The target is a cysteine-rich CPCC domain-containing protein from Streptomyces.

Target sequence: MEEEEEETETVCRVCGFDGPVVWEGGWPTEDICPCCGNESDISDSSVTGVRVYRGYWVANGAPWRDGLEERRQRAAGWDLLRQMANIPPQWR

Starting minibinder sequence: LQGILHIAYLTDEHLERVEAGHFSRDEHELLLEAIDSLIAAMEMDYRKSGMKAYRFIAMQLKKAKRALQNLDRKEVARIIKKLEKVIN

In silico complex, binder last:
């Protein structure tokens, strides 16, 4: 019997949104975060790149890319700092 | 650039709660990290464009980071006024 465990990252390294499969087994998936718009392996392969992208995103008012998801999240009480708390510590 | 003012206002609100005896370590650390990210972005924009406004904003954000570390709400309030003048 063989099982292959696949490590997946579903929490965006930039903004902390939990939903897309952004990295799979150490490889980027090319999915786009519906919150901050980060595309895996464009800016999120280094801490410096993540921080710069996050800075631009926050500076612009932390806009949502996907308006439908924005409406769902705001209806559920979305909070920027609470979402940022989901960011894995190594990417902060 | 209105997001910069938003973070600054959240920082002031955090320090208001600290003055009332309610220190949140998580909020404190998250605000410091948000400010660091804003500094990184403004320094990048200054590097790419040479525009002094970005350098000035980065400088004010560095001062805000130190003020937050020192729990100095009066200094944060002064920095907010300077940022409002440049951003608005």

The structures and binding effects described here, however plausible, are computed and have not been measured.

Round 1 changes Ile4 to Lys in the binder's first helix, where the isoleucine rests against the target's Ala59. In the prediction, the variant looks like a worse binder than the starting design. The lysine variant has no reliable placement on the target, but a charged side chain is probably a poor partner for alanine's methyl group. The starting sequence remains the working design.

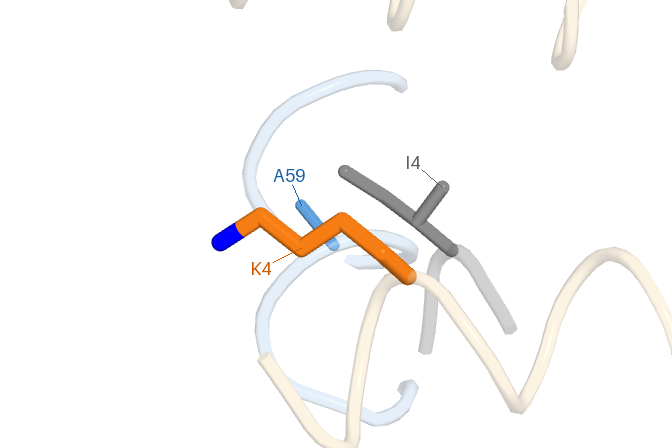
Ile4 to Lys beside target Ala59, with the old side chain in gray, the new one in orange and the target in blue. Each close-up shows one of several predicted models, with close polar atoms joined by dashes; the discussion ignores those that don't recur across predictions.

Round 2 changes Ser37 to Ala in the binder's second helix. The serine lies against the target's Arg54 and hydrogen bonds to it. The mutation is predicted to make the binder less sticky toward the target. The bound arrangement is uncertain, though alanine lacks only the hydroxyl, which suggests that this polar group is useful beside Arg54.

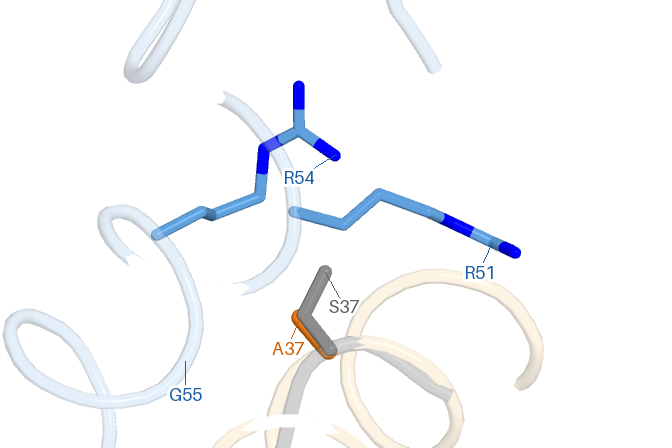
Ser37 to Ala, shown with target Arg51, Arg54 and Gly55.

Round 3 changes Leu30 to Phe, earlier in the second helix, where the leucine touches the target's Leu81, Met84 and Ala85. With the working design as the baseline, the mutation sharply lowers predicted affinity. No dependable structure of the complex emerges. Both side chains are hydrophobic, so the likely problem is the size and rigidity of the ring.

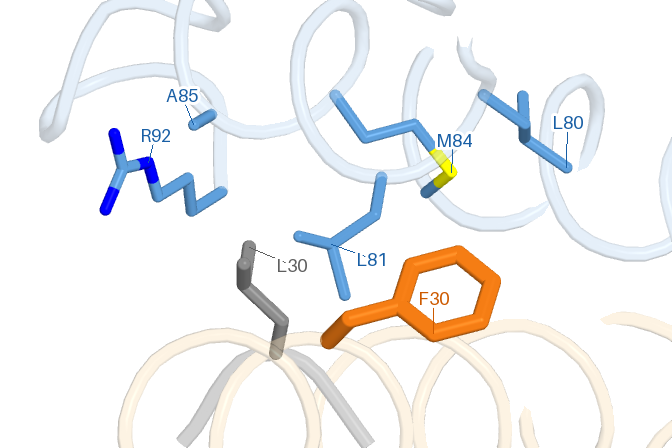
Leu30 to Phe among target Leu80, Leu81, Met84, Ala85 and Arg92.

Round 4 changes Leu38 to Ser. From the binder's second helix, this leucine covers Gly55, Val58 and Ala59 on a target helix. The modelled variant looks like a far worse binder than the working design, and its position on the target is unresolved. Serine is short and polar, so it presumably leaves bare a nonpolar surface that leucine shields from water.

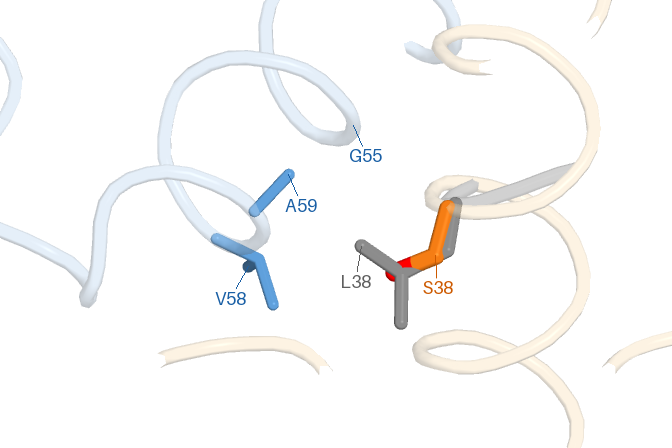
Leu38 to Ser opposite target Gly55, Val58 and Ala59.

Round 5 changes Ser37 to His, again replacing the serine that hydrogen bonds to the target's Arg54. The binder is expected to become much less sticky. The new contacts cannot be assigned with confidence. Histidine can form hydrogen bonds too, but its ring may be too large to sit where serine does, so polarity alone seems insufficient.

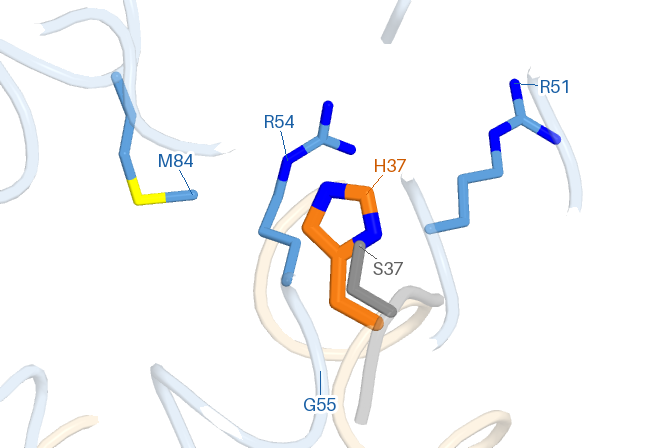
Ser37 to His, with target Arg51, Arg54, Gly55 and Met84.

Round 6 changes Gly3 to Arg near the start of the binder's first helix, where the glycine's backbone hydrogen bonds to the backbone of the target's Ala59. Computed affinity falls far below that of the working design. There is no trustworthy bound structure to inspect. A bond between backbones brings the chains close, and a side chain here plausibly obstructs that approach.

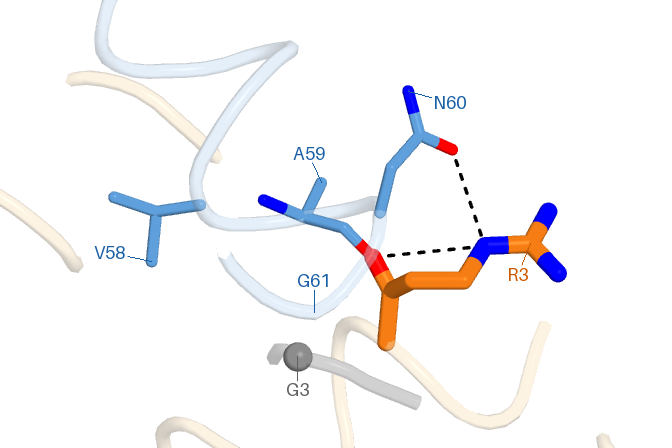
Gly3 to Arg beside target Val58, Ala59, Asn60 and Gly61.

Round 7 changes Leu10 to Arg, further along the first helix, where the leucine leans on the target's Leu81. The variant is predicted to be a better binder than the working design. Arg10 keeps the contact with Leu81 and adds a salt bridge to Asp79 in a target loop. Arginine probably suits this spot because its hydrocarbon stem can stand in for leucine while its charged tip reaches the acid. The mutation joins the working design.

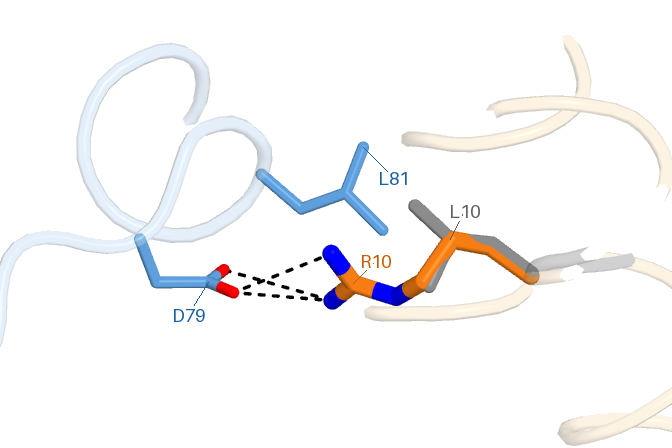
Leu10 to Arg, with target Asp79 and Leu81.

Round 8 changes Leu30 to Tyr, at the binder position that meets the target's Leu81, Met84 and Ala85. In the model, this leaves the binder far less sticky than the working design, which now carries Arg10. As with phenylalanine, no clear binding arrangement is found. The added hydroxyl brings no apparent rescue, supporting the inference that an aromatic ring is too bulky here.

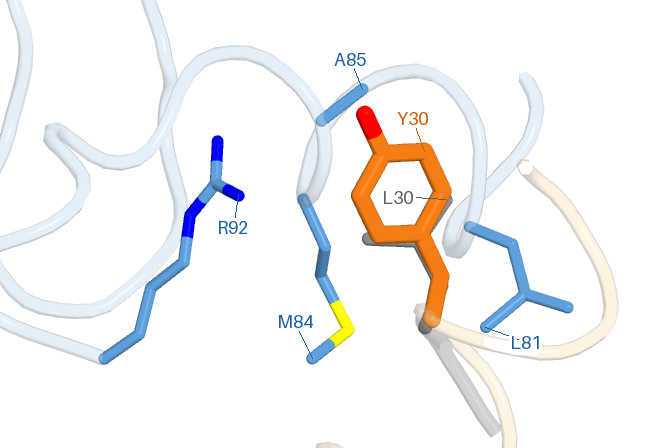
Leu30 to Tyr among target Leu81, Met84, Ala85 and Arg92.

Round 9 changes Ser37 to Pro, replacing the binder's hydrogen bond partner for target Arg54. Relative to the working design, predicted affinity drops steeply. Proline still touches Arg54, but the hydrogen bond is gone, and the binder's Leu30 loses contact with the target's Met84. Proline lacks a backbone amide hydrogen as well as a hydroxyl, so it may also distort the second helix, which would explain an effect two turns away.

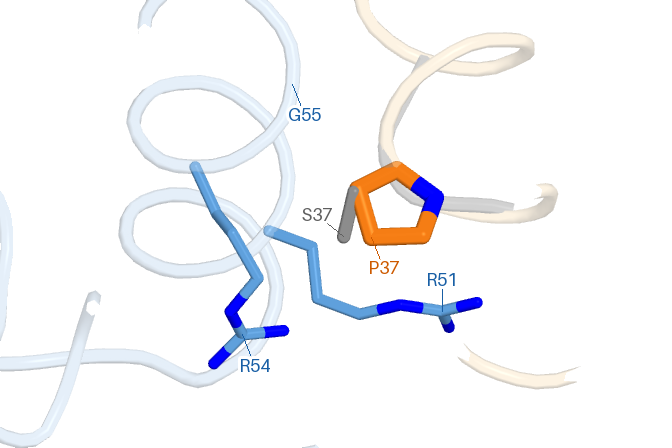
Ser37 to Pro opposite target Arg51, Arg54 and Gly55.

Round 10 changes Gly3 to Thr, where the binder's backbone bonds to that of target Ala59. The computed variant looks much weaker than the working design, and it cannot be placed reliably on the target. Threonine is considerably shorter than arginine, so even a modest, branched side chain appears to interfere with the close fit.

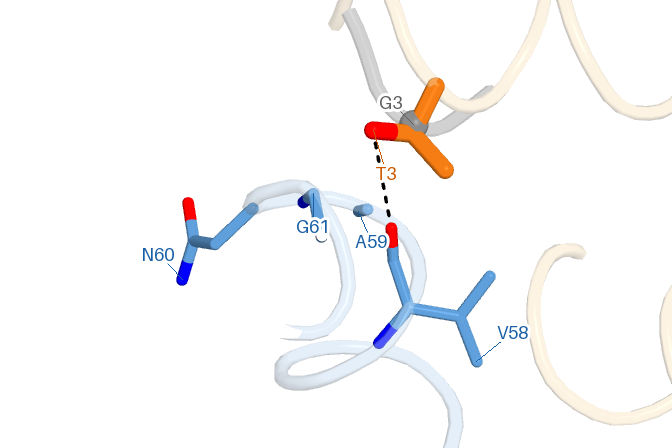
Gly3 to Thr, shown with target Val58, Ala59, Asn60 and Gly61.

Round 11 changes Leu30 to Lys, replacing the nonpolar side chain that lies against the target's Leu81, Met84 and Ala85. The mutation is predicted to render the binder far less sticky. Lysine keeps those contacts, while the binder's Glu27 comes to rest on target Leu81 and its Ala34 on target Met84. However, the lysine's positive charge sits close to the target's Arg92, and repulsion probably outweighs the extra packing.

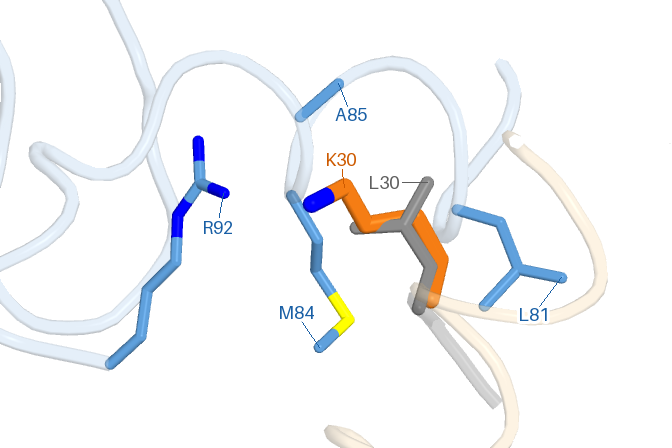
Leu30 to Lys, with target Leu81, Met84, Ala85 and Arg92.

Round 12 changes Gly3 to Phe, again at the backbone link to the target's Ala59. Against the working design, expected affinity is greatly reduced. The geometry of the complex is too uncertain to interpret. Charged, polar and aromatic replacements all fare badly, which points to a need for glycine itself, through either its small size or its backbone freedom.

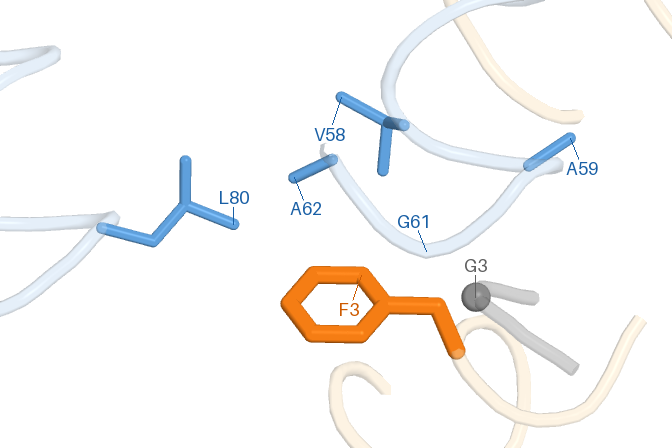
Gly3 to Phe among target Val58, Ala59, Gly61, Ala62 and Leu80.

Round 13 changes Ala34 to Tyr in the binder's second helix, where the alanine only grazes the target's Met84. In the prediction, the variant is a far worse binder than the working design. Tyrosine reaches the target's Arg54, Val58, Leu80, Leu81 and Met84 and hydrogen bonds to the backbone of Leu80. These contacts do not explain the loss. One possibility is that a large side chain in the middle of the interface fits only at the cost of strain.

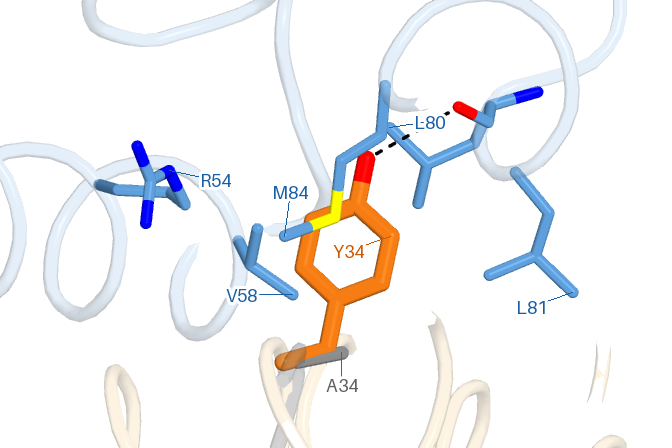
Ala34 to Tyr, with target Arg54, Val58, Leu80, Leu81 and Met84.

Round 14 changes Leu30 to Thr, returning to the leucine that contacts the target's Leu81, Met84 and Ala85. The modelled binder becomes stickier toward the target. Threonine keeps Leu81 and Met84 but gives up Ala85, and the binder's Glu33 gains a salt bridge with the target's Arg54. A compact, neutral side chain may let the helix settle without the bulk of a ring or the charge of lysine. The working design now carries Arg10 and Thr30.

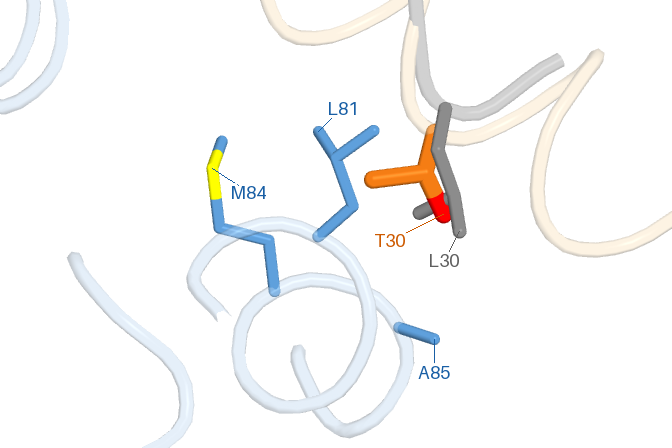
Leu30 to Thr opposite target Leu81, Met84 and Ala85.

Round 15 changes Leu31 to Arg at the next binder position, where the leucine presses on the target's Leu81. With the updated working design as the baseline, predicted affinity is much lower. Arginine only brushes Leu81. The binder's Thr30 moves off target Leu81 and Met84 onto Ala85, while its Ile7 picks up a contact with Leu81. The shift suggests that Leu31 helps seat this hydrophobic patch, and that arginine, with no salt bridge like the one at position 10, cannot replace it.

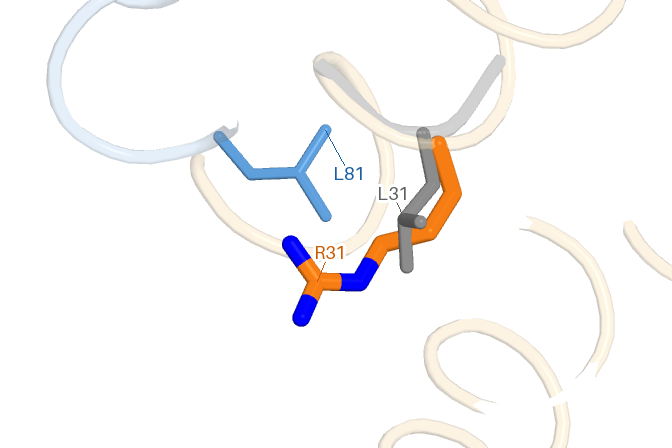
Leu31 to Arg beside target Leu81.

Round 16 changes Glu33 to Thr in the second helix. In the working design, the glutamate forms a salt bridge with the target's Arg54 and lies against its Arg92. The variant is computed to be a better binder. Threonine touches both arginines without a salt bridge, and the binder's Ser37 gains contact with the target's Arg51. The shorter side chain may allow a closer fit that is worth more than the charge pair, since water competes well for salt bridges. Thr33 is carried forward.

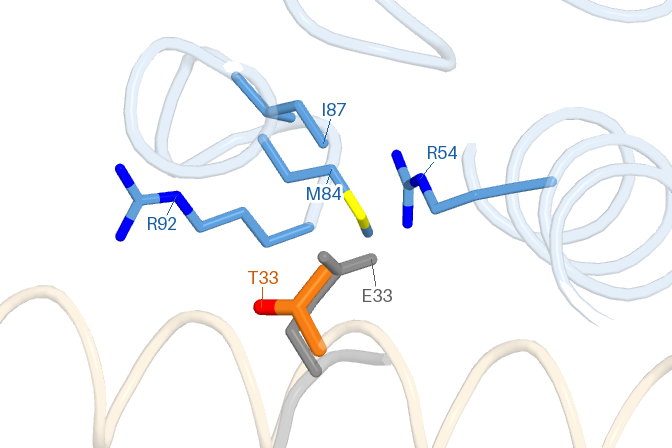
Glu33 to Thr among target Arg54, Met84, Ile87 and Arg92.

Round 17 changes Ala34 to Met, at the binder alanine that makes only glancing contact with target Met84. The binder is predicted to be much less sticky than the working design. Methionine meets the target's Val58, Leu80, Leu81 and Met84, and the binder's Asp26 now touches target Ala85. Again, the added contacts do not account for the result. A flexible side chain and an aromatic one both do poorly, so limited room is the likeliest explanation, and Ala34 stays.

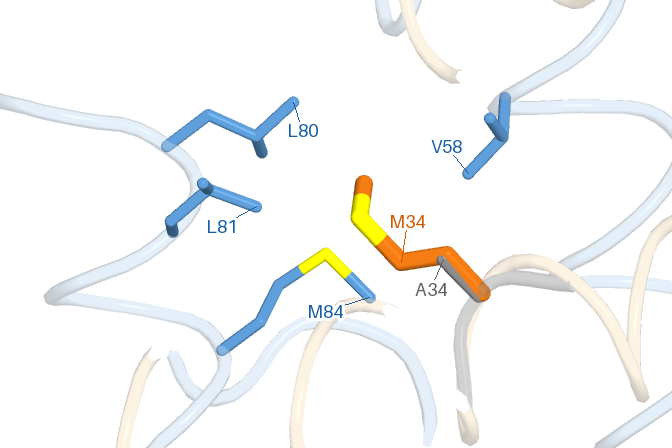
Ala34 to Met, shown with target Val58, Leu80, Leu81 and Met84.

The best design of the series combines Leu10 to Arg, Leu30 to Thr and Glu33 to Thr. It is predicted to bind far better than the starting design, and its interface is modelled with confidence.

Final sequence: LQGILHIAYRTDEHLERVEAGHFSRDEHETLLTAIDSLIAAMEMDYRKSGMKAYRFIAMQLKKAKRALQNLDRKEVARIIKKLEKVIN

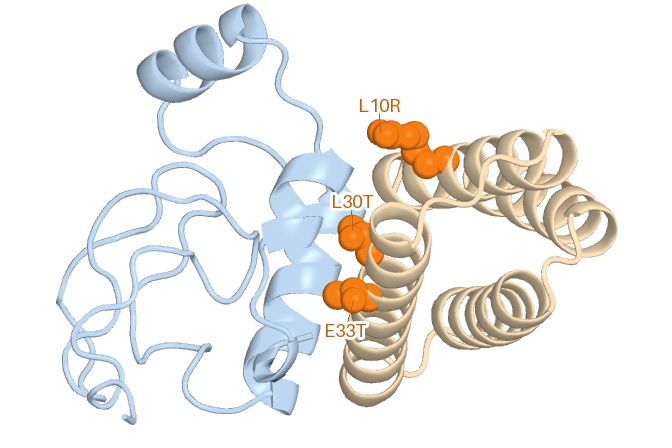
The whole final complex, with the target in pale blue, the binder in pale orange and the side chains that differ from the start as orange spheres.

The predictions favor a binder that fits closely along the target helix running from Arg51 to Ala59. The binder's Leu1 and Gly3 hydrogen bond through their backbones to target Ala59, and position 3 appears to need glycine. The binder's nonpolar Ile4, Ile7 and Leu38 together cover target Gly55, Val58 and Ala59, while its Ser37 offers a small hydrogen bonding side chain to Arg54. Binder Ala40, Ala41 and Met44 extend the packing over target Val52 and Tyr56, and binder Asp45 hydrogen bonds to Tyr56. These residues, like Leu1 and Ile7, are never varied, so their preferences remain open.

Around the target's Leu81 and Met84, the predictions favor leucine at binder position 31, compact and neutral threonines at 30 and 33, a small alanine at 34, and an arginine at 10 that can pair with target Asp79. They argue against adding a side chain at 3, a positive charge at 4, 30 or 31, or a small polar residue at 38. They also disfavor aromatic rings at 30, replacing Ser37 with alanine or especially histidine or proline, and bulk at 34, even when the larger side chain touches more of the target.